# Designing an Antibody Fv Against a Basic Patch on a Thermal Regulator Protein

Let's open with the chemical problem. The target is the lineage-specific thermal regulator protein from an unclassified Candidatus Bathyarchaeota, and the chosen site is crowded with lysine and arginine. Between those charges sit a few aromatic rings, a small hydrophobic strand surface and a loop with two glycines. A binder must answer the positive charge and also find something greasy to hold. Our binder is an antibody Fv, with heavy chain HC and light chain LC.

Every structure here is modelled, and every effect comes from comparing how a structure predictor scores the interface before and after; nothing is measured.

Target: MAGVESEKLPQNFRKEIVQRVSRNFLDILVLRLIQTEPMWGYKIIKKTEKLFGIKLRHGALYPLLNQLEKKGFVRSRKVAKGGRVRKVYEITPKGIQLVDSYYDFLREQLQRLDIKEV

Starting design, HC then LC: VH: QVQLQESGPGLVKPSETLSLTCTVSGYSISSGYLLGWIRQPPGKGLEWIGSIYNGVNTNYNPSLKTRVTISVDTSKNQFSLKLSSVTAADTAVYYCARFDDDGDDEDDFGGNRGWIWGQGTMVTVSS VL: QSALTQPPSASGSPGQSVTISCTGTSSDVDDFDYVSWYQQHPGKAPKLMIYEDENRPSGVPDRFSGSKSGNTASLTVSGLQAEDEADYYCSSLDSNDNEVFGGGTKLTVL

Predicted complex (target, then binder):
Amino acid sequence: MAGVESEKLPQNFRKEIVQRVSRNFLDILVLRLIQTEPMWGYKIIKKTEKLFGIKLRHGALYPLLNQLEKKGFVRSRKVAKGGRVRKVYEITPKGIQLVDSYYDFLREQLQRLDIKEV
Amino acid sequence: QVQLQESGPGLVKPSETLSLTCTVSGYSISSGYLLGWIRQPPGKGLEWIGSIYNGVNTNYNPSLKTRVTISVDTSKNQFSLKLSSVTAADTAVYYCARFDDDGDDEDDFGGNRGWIWGQGTMVTVSS
Amino acid sequence: QSALTQPPSASGSPGQSVTISCTGTSSDVDDFDYVSWYQQHPGKAPKLMIYEDENRPSGVPDRFSGSKSGNTASLTVSGLQAEDEADYYCSSLDSNDNEVFGGGTKLTVL
Repeated sequence: MAGVESEKLPQNFRKEIVQRVSRNFLDILVLRLIQTEPMWGYKIIKKTEKLFGIKLRHGALYPLLNQLEKKGFVRSRKVAKGGRVRKVYEITPKGIQLVDSYYDFLREQLQRLDIKEV
Repeated sequence: QVQLQESGPGLVKPSETLSLTCTVSGYSISSGYLLGWIRQPPGKGLEWIGSIYNGVNTNYNPSLKTRVTISVDTSKNQFSLKLSSVTAADTAVYYCARFDDDGDDEDDFGGNRGWIWGQGTMVTVSS
Repeated sequence: QSALTQPPSASGSPGQSVTISCTGTSSDVDDFDYVSWYQQHPGKAPKLMIYEDENRPSGVPDRFSGSKSGNTASLTVSGLQAEDEADYYCSSLDSNDNEVFGGGTKLTVL
């Protein structure tokens, strides 16, 4: 237990890196979740917390979803279930293209040479 | 603001049909709706009876489903409950309700996502 | 047919905090639905106090708070006041997507 931790990062430090990256790309993270299946805002909030440890507030999520819908990356519809109504969001082909562009960018960054002075 | 008012007989004989009407004001139900009925026997808890979404999409409590009909009259801004073959076990306060799923869509994060209730009407099932 | 279990009563003195539990909600993130809390004074219609597990509607004091962890939802009333004496009901969907209410908790302010 003691004496060997100098050779690898602590687990809580890795969790901090994951959270920082996820917060800066929240739109992509939400699109990735919705790409697995159509989701309503409540489910997005709960899955984000479970999968990424991020407590996503209504005040952050719903303006983002509204912007994504206005830009054509998602679409929404209302669905009744039991005695409740849900607004369910679905990724569009344009939204899938945005996610693919994000993955292309990350792949390019992983292929970069070491930083050098010019 | 949106208000709901129950009306109907306060006394119903066993084996007959309980019939209640809810009049909605401050909101036009022709523009879209989720409407419902909930009851509460004296001194007991709340029991969901059923709901109707946009005129045709009904969902009933399985324990009551064979005896319950909910219907809407958009021209009168009203909806109704019929519960057939009543017994003393159906004695309760009956509430009509509207599910409030709006604010503006963009301001949905501050809206109420629950039932807005009428005042309730007592219905006694007795010979 | 899932039941939501609440304690039949709870009590606290003015200024204290009281927590009411609601057990039997889904803990599976893929199958969960939100929990609502309603307050009912004697002879009155229920009033929505909490929606989506933890959110307050406009006009509900911030001393009312909700949470959900595992299969248990909780309503906490802090800074207890005499007017908080009422019946409290949780609600959710059961496993067959039917609306269900808990049995209710009578909150007494001592």

Residues are numbered sequentially along each chain. At the start, HC Leu34 and Phe99 rest against the target's Arg84 and Val85. Acidic residues address the basic ones: HC Asp101 pairs with Lys78, LC Asp53 with Lys46, and LC Asp97 with Lys81. This is the current lead as we begin.

## 1. HC Asn59 to Gln, LC Leu93 to Met

The HC Asn59 to Gln and LC Leu93 to Met change is predicted to hurt binding badly. The current lead stays.

HC Asn59, in CDR-H2, has only slight contact with the target's Gly82. LC Leu93, in CDR-L3, lies against Lys81 and Arg84. In the mutant neither new side chain can be placed reliably. Methionine is hydrophobic like leucine, so the contacts don't explain the size of this loss.

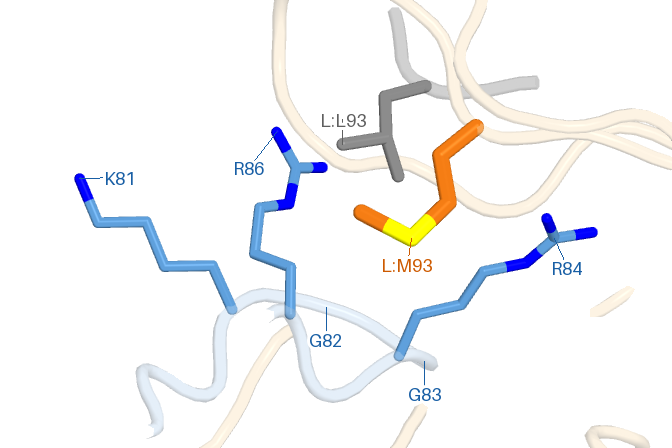
Close-up of LC Leu93 to Met, old side chain gray, new one orange, with the target's Lys81, Gly82, Gly83, Arg84 and Arg86 in blue. Dashes in these pictures mark polar contacts in a single prediction; the text counts only contacts that most of the models share.

## 2. HC Asn59 to Gln, LC Tyr34 to Asp

The HC Asn59 to Gln, LC Tyr34 to Asp mutant: a keeper, predicted to bind the target far better. Both substitutions carry forward into the current lead.

LC Tyr34, in CDR-L1, touches the target's Trp40, Tyr42 and Arg84. Asp34 gives up Trp40 but forms salt bridges with Arg84 and Arg86, while its backbone keeps a hydrogen bond to Arg84. The Gln59 side chain now hydrogen-bonds to the backbone of Gly82. A negative charge between two arginines is a likely contributor, though the two substitutions arrive together.

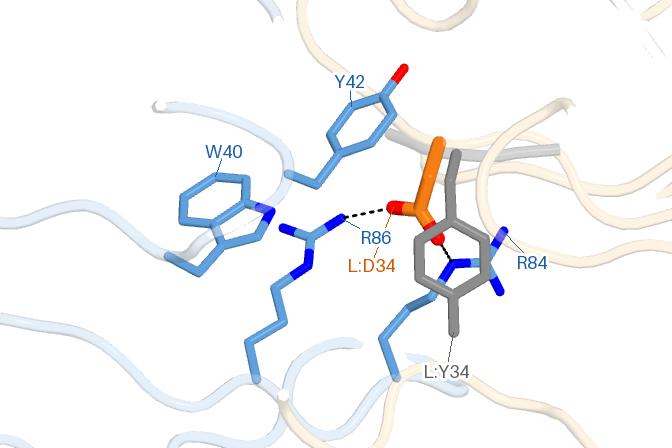
Close-up of LC Tyr34 to Asp, with the target's Trp40, Tyr42, Arg84 and Arg86.

## 3. HC Phe109 to Asn, LC Asp34 to Tyr

Annotation for the binder: HC Phe109 to Asn with LC Asp34 to Tyr makes it bind the target far worse, by prediction. The current lead stays.

HC Phe109, in CDR-H3, sits against the target's His58 and Tyr62; Asn109 holds no lasting contact. Tyr34 recovers Trp40 but loses both arginine salt bridges. Lost charge pairing and lost aromatic contact could each contribute, and this mutant can't separate them.

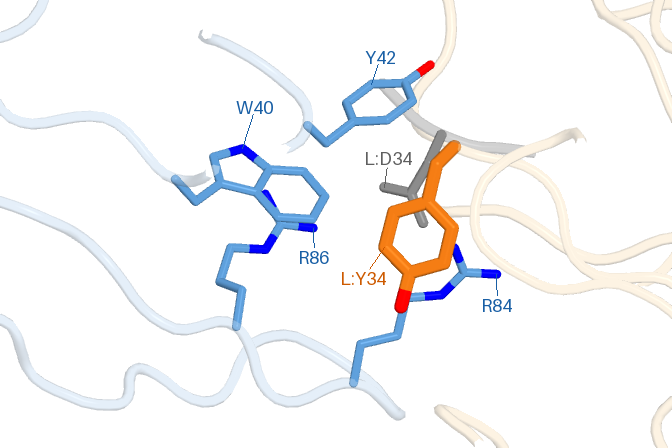
Close-up of LC Asp34 to Tyr, with the target's Trp40, Tyr42, Arg84 and Arg86.

## 4. LC Asp31 to Gly, LC Asp33 to Leu, LC Ser36 to Pro

This triple change in CDR-L1 is predicted to hurt binding. The current lead stays.

Asp33 has a salt bridge with the target's Arg86. Leu33 can't form one, although the backbone hydrogen bond to Tyr42 survives. Asp31 has no firm contact beforehand, and Gly31 only grazes Tyr42. Pro36 gains contact with Arg84, but elsewhere LC Glu99 loses its hold on Gly82 and Gly83. Removing negative charge from a basic site probably costs something here.

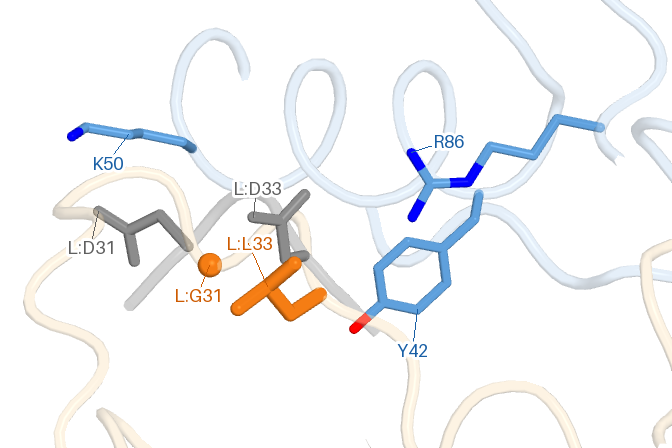
Close-up of LC Asp33 to Leu and LC Asp31 to Gly, with the target's Tyr42, Lys50 and Arg86.

## 5. HC Gln59 to Leu, HC Asp101 to Tyr, LC Leu93 to Lys

The HC Gln59 to Leu, HC Asp101 to Tyr, LC Leu93 to Lys mutant: a drop, predicted to bind the target far worse. The current lead stays.

Three contacts are at stake: the Gln59 side chain's hydrogen bond to the backbone of Gly82, Asp101's salt bridge with Lys78, and Leu93's contact with Lys81 and Arg84. None of the replacements settles into a dependable position. Lys93 would bring positive charge towards a basic surface, a plausible handicap, but the blame can't be divided.

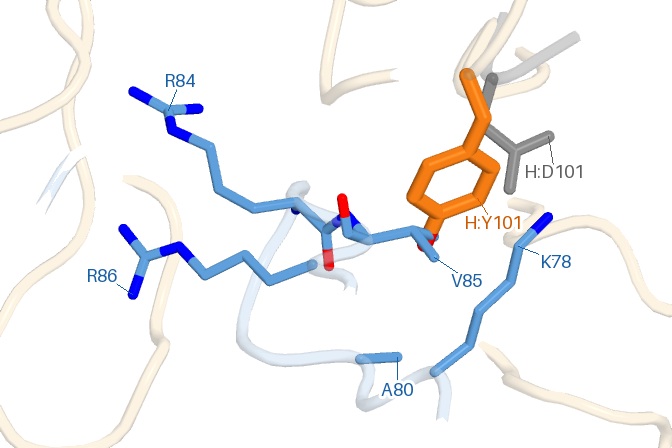
Close-up of HC Asp101 to Tyr, the variant laid onto the earlier design's pose, with the target's Lys78, Ala80, Arg84, Val85 and Arg86.

## 6. HC Ser51 to Arg, HC Phe99 to Ile

Annotation for the binder: HC Ser51 to Arg with HC Phe99 to Ile makes it bind the target far worse, by prediction. The current lead stays.

The Ser51 side chain, in CDR-H2, hydrogen-bonds to the backbone of the target's Gly82; Arg51 leans on Gly83 instead. Phe99, in CDR-H3, covers Gly83, Arg84 and Val85, whereas Ile99 merely brushes Arg84. HC Trp48, Gln59 and Trp115 also lose contacts with the glycine loop. That wider loss of contact may explain the result, without telling us which substitution starts it.

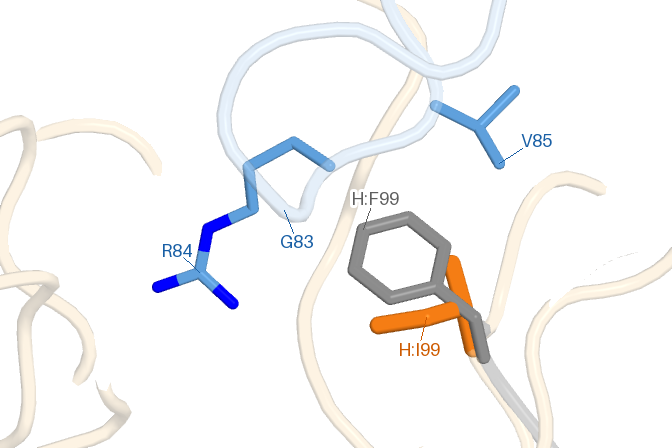
Close-up of HC Phe99 to Ile, with the target's Gly83, Arg84 and Val85.

## 7. LC Ser36 to Leu, LC Leu93 to Arg

The LC Ser36 to Leu and LC Leu93 to Arg change is predicted to hurt binding. The current lead stays.

Leu36 touches the target's Arg84 as lightly as serine does. Arg93 keeps contact with Arg84 but loses Lys81, and its positive charge lies near both Arg84 and Arg86. Repulsion between like charges is the natural suspicion. New contacts at HC Gln59 and Asp101 don't make up the difference.

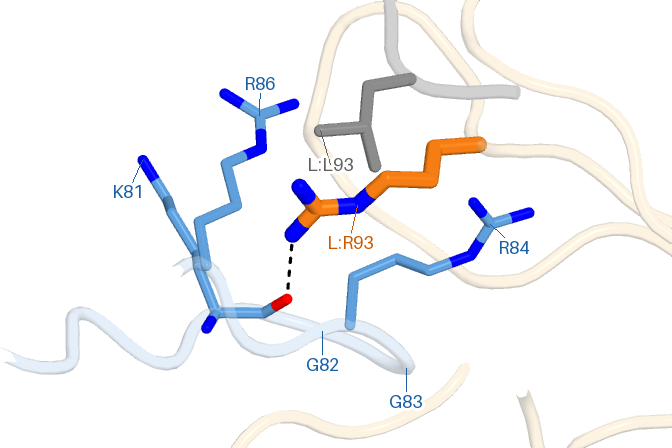
Close-up of LC Leu93 to Arg, with the target's Lys81, Gly82, Gly83, Arg84 and Arg86.

## 8. HC Phe109 to Asp, LC Asp34 to Tyr, LC Leu93 to Gln

The HC Phe109 to Asp, LC Asp34 to Tyr, LC Leu93 to Gln mutant: a drop, predicted to bind the target far worse. The current lead stays.

Asp109 loses the target's His58 and Tyr62. Tyr34 touches Trp40 and Tyr42 and hydrogen-bonds to His58, but has no salt bridge to the arginines. Gln93 hydrogen-bonds to Arg84 and lets go of Lys81. The whole binder also moves on the target, so no single contact accounts for the loss.

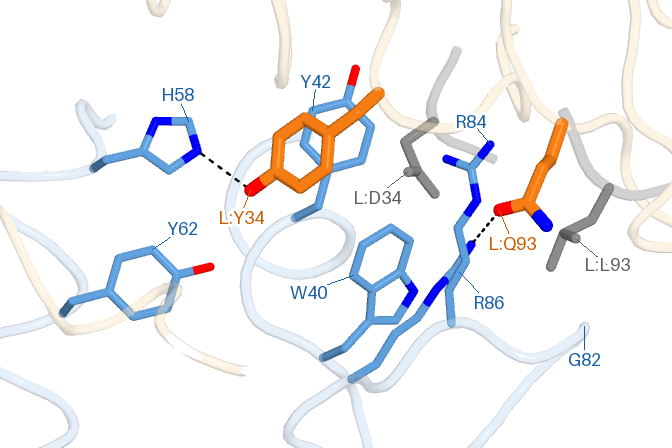
Close-up of LC Asp34 to Tyr and LC Leu93 to Gln, with the target's Trp40, Tyr42, His58, Tyr62, Gly82, Arg84 and Arg86.

## 9. HC Phe109 to Gly, LC Ser36 to Glu, LC Leu93 to Gln

Annotation for the binder: HC Phe109 to Gly, LC Ser36 to Glu and LC Leu93 to Gln together make it bind the target far worse, by prediction. The current lead stays.

On paper the light chain gains: Glu36 forms a salt bridge with the target's Arg84, and Gln93 hydrogen-bonds to Arg86 and to the backbone of Lys81. The heavy chain loses Phe109's contacts, and Phe99 comes away from Gly83 and Val85. Lost hydrophobic contact may outweigh the new polar bonds.

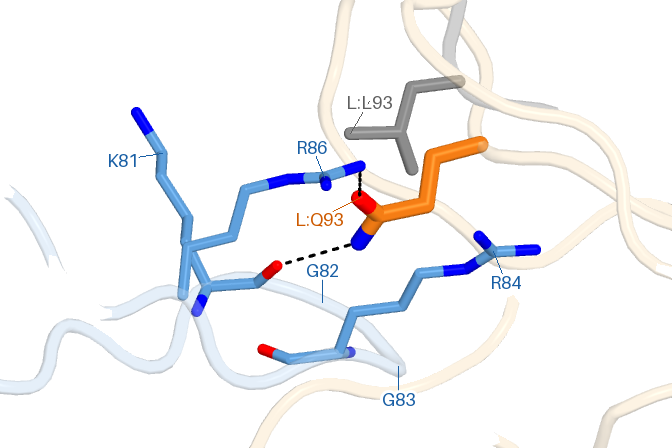
Close-up of LC Leu93 to Gln, with the target's Lys81, Gly82, Gly83, Arg84 and Arg86.

## 10. HC Phe109 to Lys, LC Phe32 to Leu, LC Asp53 to Trp

This triple change is predicted to hurt binding badly. The current lead stays.

LC Phe32, in CDR-L1, rests on the target's Lys47. LC Asp53, in CDR-L2, pairs with Lys46 and hydrogen-bonds to Tyr42. None of the three new side chains has a trustworthy placement. Tryptophan can't replace aspartate's negative charge beside a lysine, which may be part of the cost.

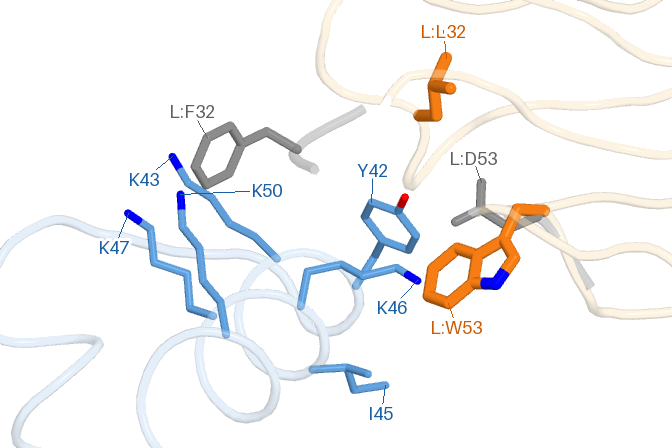
Close-up of LC Phe32 to Leu and LC Asp53 to Trp, the variant laid onto the earlier design's pose, with the target's Tyr42, Lys43, Ile45, Lys46, Lys47 and Lys50.

## 11. LC Asp53 to Ala, LC Leu93 to Asn

The LC Asp53 to Ala, LC Leu93 to Asn mutant: a drop, predicted to bind the target far worse. The current lead stays.

Asp53 again stands to lose its bonds with the target's Lys46 and Tyr42, and Leu93 its contact with Lys81 and Arg84. Neither replacement is placed with any certainty. Alanine is small and uncharged, so a missing partner for Lys46 is a reasonable inference, but Asn93 may share the blame.

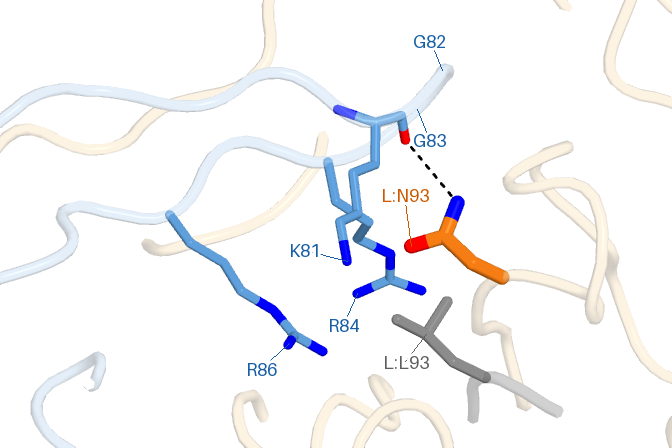
Close-up of LC Leu93 to Asn, with the target's Lys81, Gly82, Gly83, Arg84 and Arg86.

## 12. HC Phe99 to Glu, HC Gly111 to Leu, LC Glu52 to Tyr

Annotation for the binder: HC Phe99 to Glu, HC Gly111 to Leu and LC Glu52 to Tyr together make it bind the target about the same, by prediction. The current lead stays.

Glu99 keeps only a slight touch on the target's Val85, and HC Asp101 loses its salt bridge with Lys78. In return, HC Asn112 reaches Arg84 and Val85. LC Tyr52 exchanges Tyr42 and His58 for Trp40. Gains and losses perhaps offset each other.

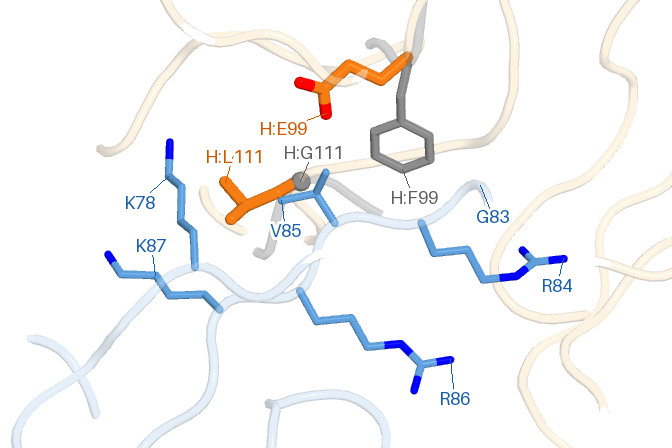
Close-up of HC Phe99 to Glu and HC Gly111 to Leu, with the target's Lys78, Gly83, Arg84, Val85, Arg86 and Lys87.

## 13. HC Asp107 to Tyr, LC Phe32 to Tyr, LC Asn55 to Leu

This triple change is predicted to help binding. All three substitutions carry forward into the current lead.

LC Tyr32 extends the contact from the target's Lys47 to Lys43 and Lys46 as well. LC Leu55, in CDR-L2, exchanges a hydrogen bond with His58 for hydrophobic contact. HC Tyr107, in CDR-H3, lightly meets Tyr62. LC Glu54 loses its salt bridge with Lys55, so not everything improves. Tyrosine keeps an aromatic ring and adds a polar group, which may suit the lysines, but the credit remains shared.

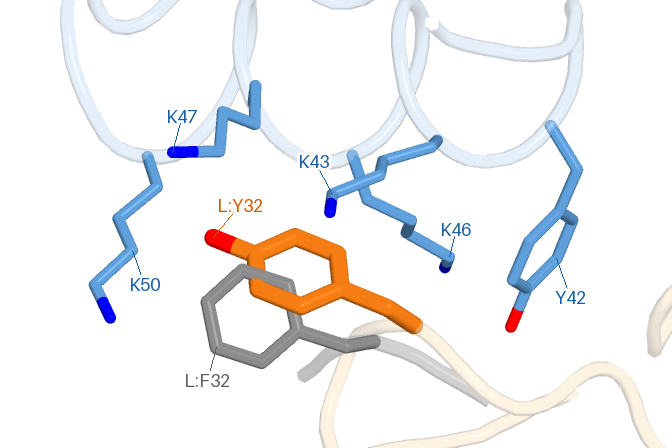
Close-up of LC Phe32 to Tyr, with the target's Tyr42, Lys43, Lys46, Lys47 and Lys50.

## 14. HC Ser31 to Pro, HC Tyr53 to Phe

The HC Ser31 to Pro, HC Tyr53 to Phe mutant: no gain, no loss to speak of in predicted binding. The current lead stays.

Position 31, in CDR-H1, has no firm contact before or after. Phe53, in CDR-H2, keeps the target's Ala80 and adds Lys78 and Val85. Meanwhile, LC Glu99 loses its side-chain hydrogen bond to the backbone of Gly83, which may cancel the benefit.

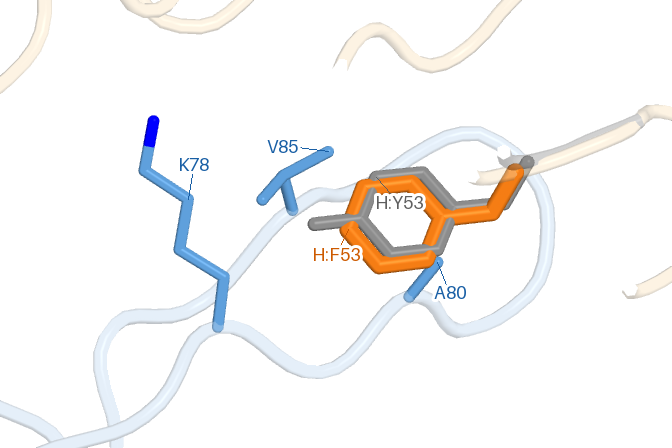
Close-up of HC Tyr53 to Phe, with the target's Lys78, Ala80 and Val85.

## 15. HC Ser28 to Pro, HC Asp104 to Leu

Annotation for the binder: HC Ser28 to Pro with HC Asp104 to Leu makes it bind the target about the same, by prediction. The current lead stays.

Pro28, like Ser28, stays clear of the target. Leu104, in CDR-H3, newly reaches Val85 and Lys87, and neighbouring HC Asp105 forms a salt bridge with Lys78. These look like gains, and the contacts don't show why they count for so little.

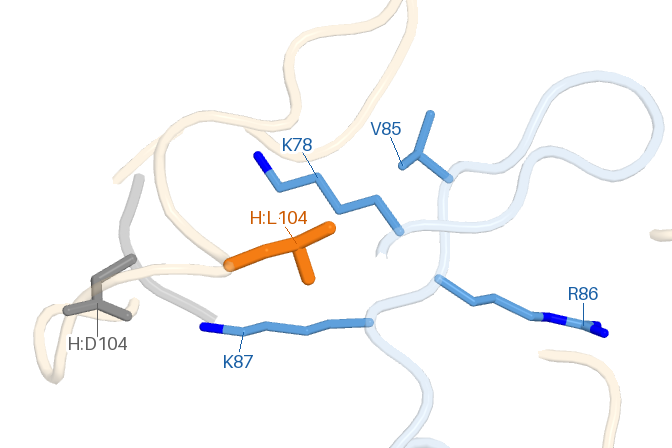
Close-up of HC Asp104 to Leu, with the target's Lys78, Val85, Arg86 and Lys87.

## 16. HC Gly32 to Asp, HC Asp100 to Leu, HC Asp102 to Ser

This triple change is predicted to hurt binding. The current lead stays.

Asp32, in CDR-H1, does reach the target's Lys78, but HC Asp101 loses its salt bridge with that same lysine. On the light chain, Asp31 loses Lys50 and Lys68 loses Tyr42. Leu100 finds no firm contact, and Ser102 just meets Tyr62. The likely cost is the lost charge pairing, whichever substitution causes it.

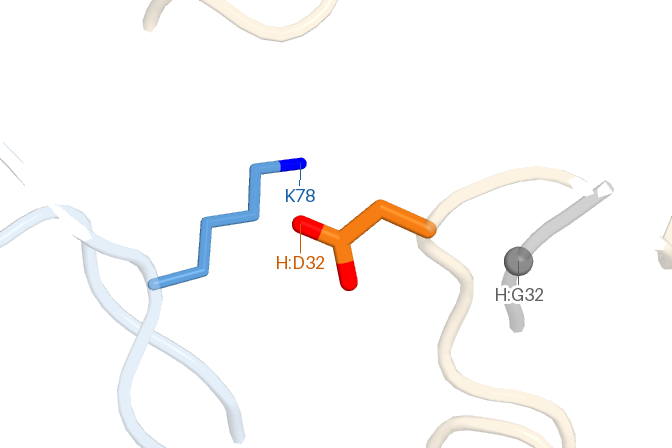
Close-up of HC Gly32 to Asp, with the target's Lys78.

## 17. HC Tyr53 to Leu, LC Tyr32 to His, LC Ser91 to Met

The HC Tyr53 to Leu, LC Tyr32 to His, LC Ser91 to Met mutant: a drop, predicted to bind the target far worse. The current lead stays.

Leu53 keeps the target's Ala80. His32 leaves all three lysines for Trp40, and Met91 loses the backbone hydrogen bond to Arg84. The binder shifts as a whole, and HC Leu34 and Trp48 lose contacts around the glycine loop. Histidine's smaller side chain may cover the lysines less well, but the shift blurs any single cause.

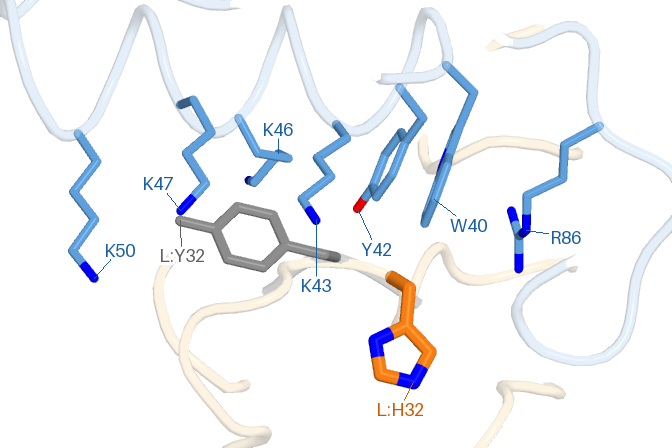
Close-up of LC Tyr32 to His, with the target's Trp40, Tyr42, Lys43, Lys46, Lys47, Lys50 and Arg86.

## The final design

The overall best is the mutant from section 13. It carries HC Asn59 to Gln and Asp107 to Tyr, with LC Tyr34 to Asp, Phe32 to Tyr and Asn55 to Leu. It is predicted to bind far better than the start, and its modelled interface is moderately confident.

Final design, HC then LC: VH: QVQLQESGPGLVKPSETLSLTCTVSGYSISSGYLLGWIRQPPGKGLEWIGSIYNGVNTQYNPSLKTRVTISVDTSKNQFSLKLSSVTAADTAVYYCARFDDDGDDEYDFGGNRGWIWGQGTMVTVSS VL: QSALTQPPSASGSPGQSVTISCTGTSSDVDDYDDVSWYQQHPGKAPKLMIYEDELRPSGVPDRFSGSKSGNTASLTVSGLQAEDEADYYCSSLDSNDNEVFGGGTKLTVL

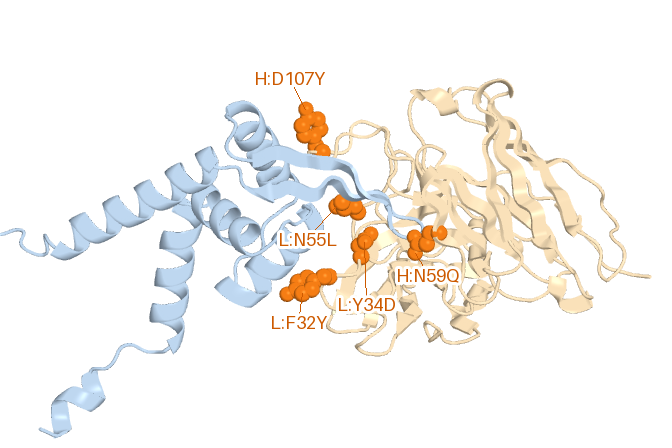
The whole final complex, target pale blue and binder pale orange, with the side chains that differ from the start as orange spheres.

## What this target wants from a binder

The predictions favor acidic side chains where the target's basic ones gather. LC Asp34 addresses Arg84 and Arg86; it arrives with a large predicted gain, and both mutants that restore tyrosine fall far behind, though never with that substitution alone. LC Asp53, facing Lys46 and Tyr42, looks similarly valuable: alanine and tryptophan both appear in much weaker mutants. HC Asp101 is less clear-cut, since its salt bridge with Lys78 also disappears in a mutant that holds level.

Charge isn't enough. LC Leu93 looks best left as leucine: methionine, lysine, arginine, glutamine and asparagine all appear in losing mutants, always in company. HC Phe109 also seems worth keeping, since every mutant that replaces it does far worse, though it has no firm contact in the final model. At LC position 32, a tyrosine lying across the lysines is favored over histidine.

The glycine loop wants small or polar partners that reach its backbone, such as the side chains of HC Ser51 and Gln59. HC position 53 accepts phenylalanine with little change.

What to avoid, then, is adding positive charge near Arg84 and Arg86, stripping acids from the light chain's first two loops, and counting new contacts as gains before checking what the rest of the interface gives up.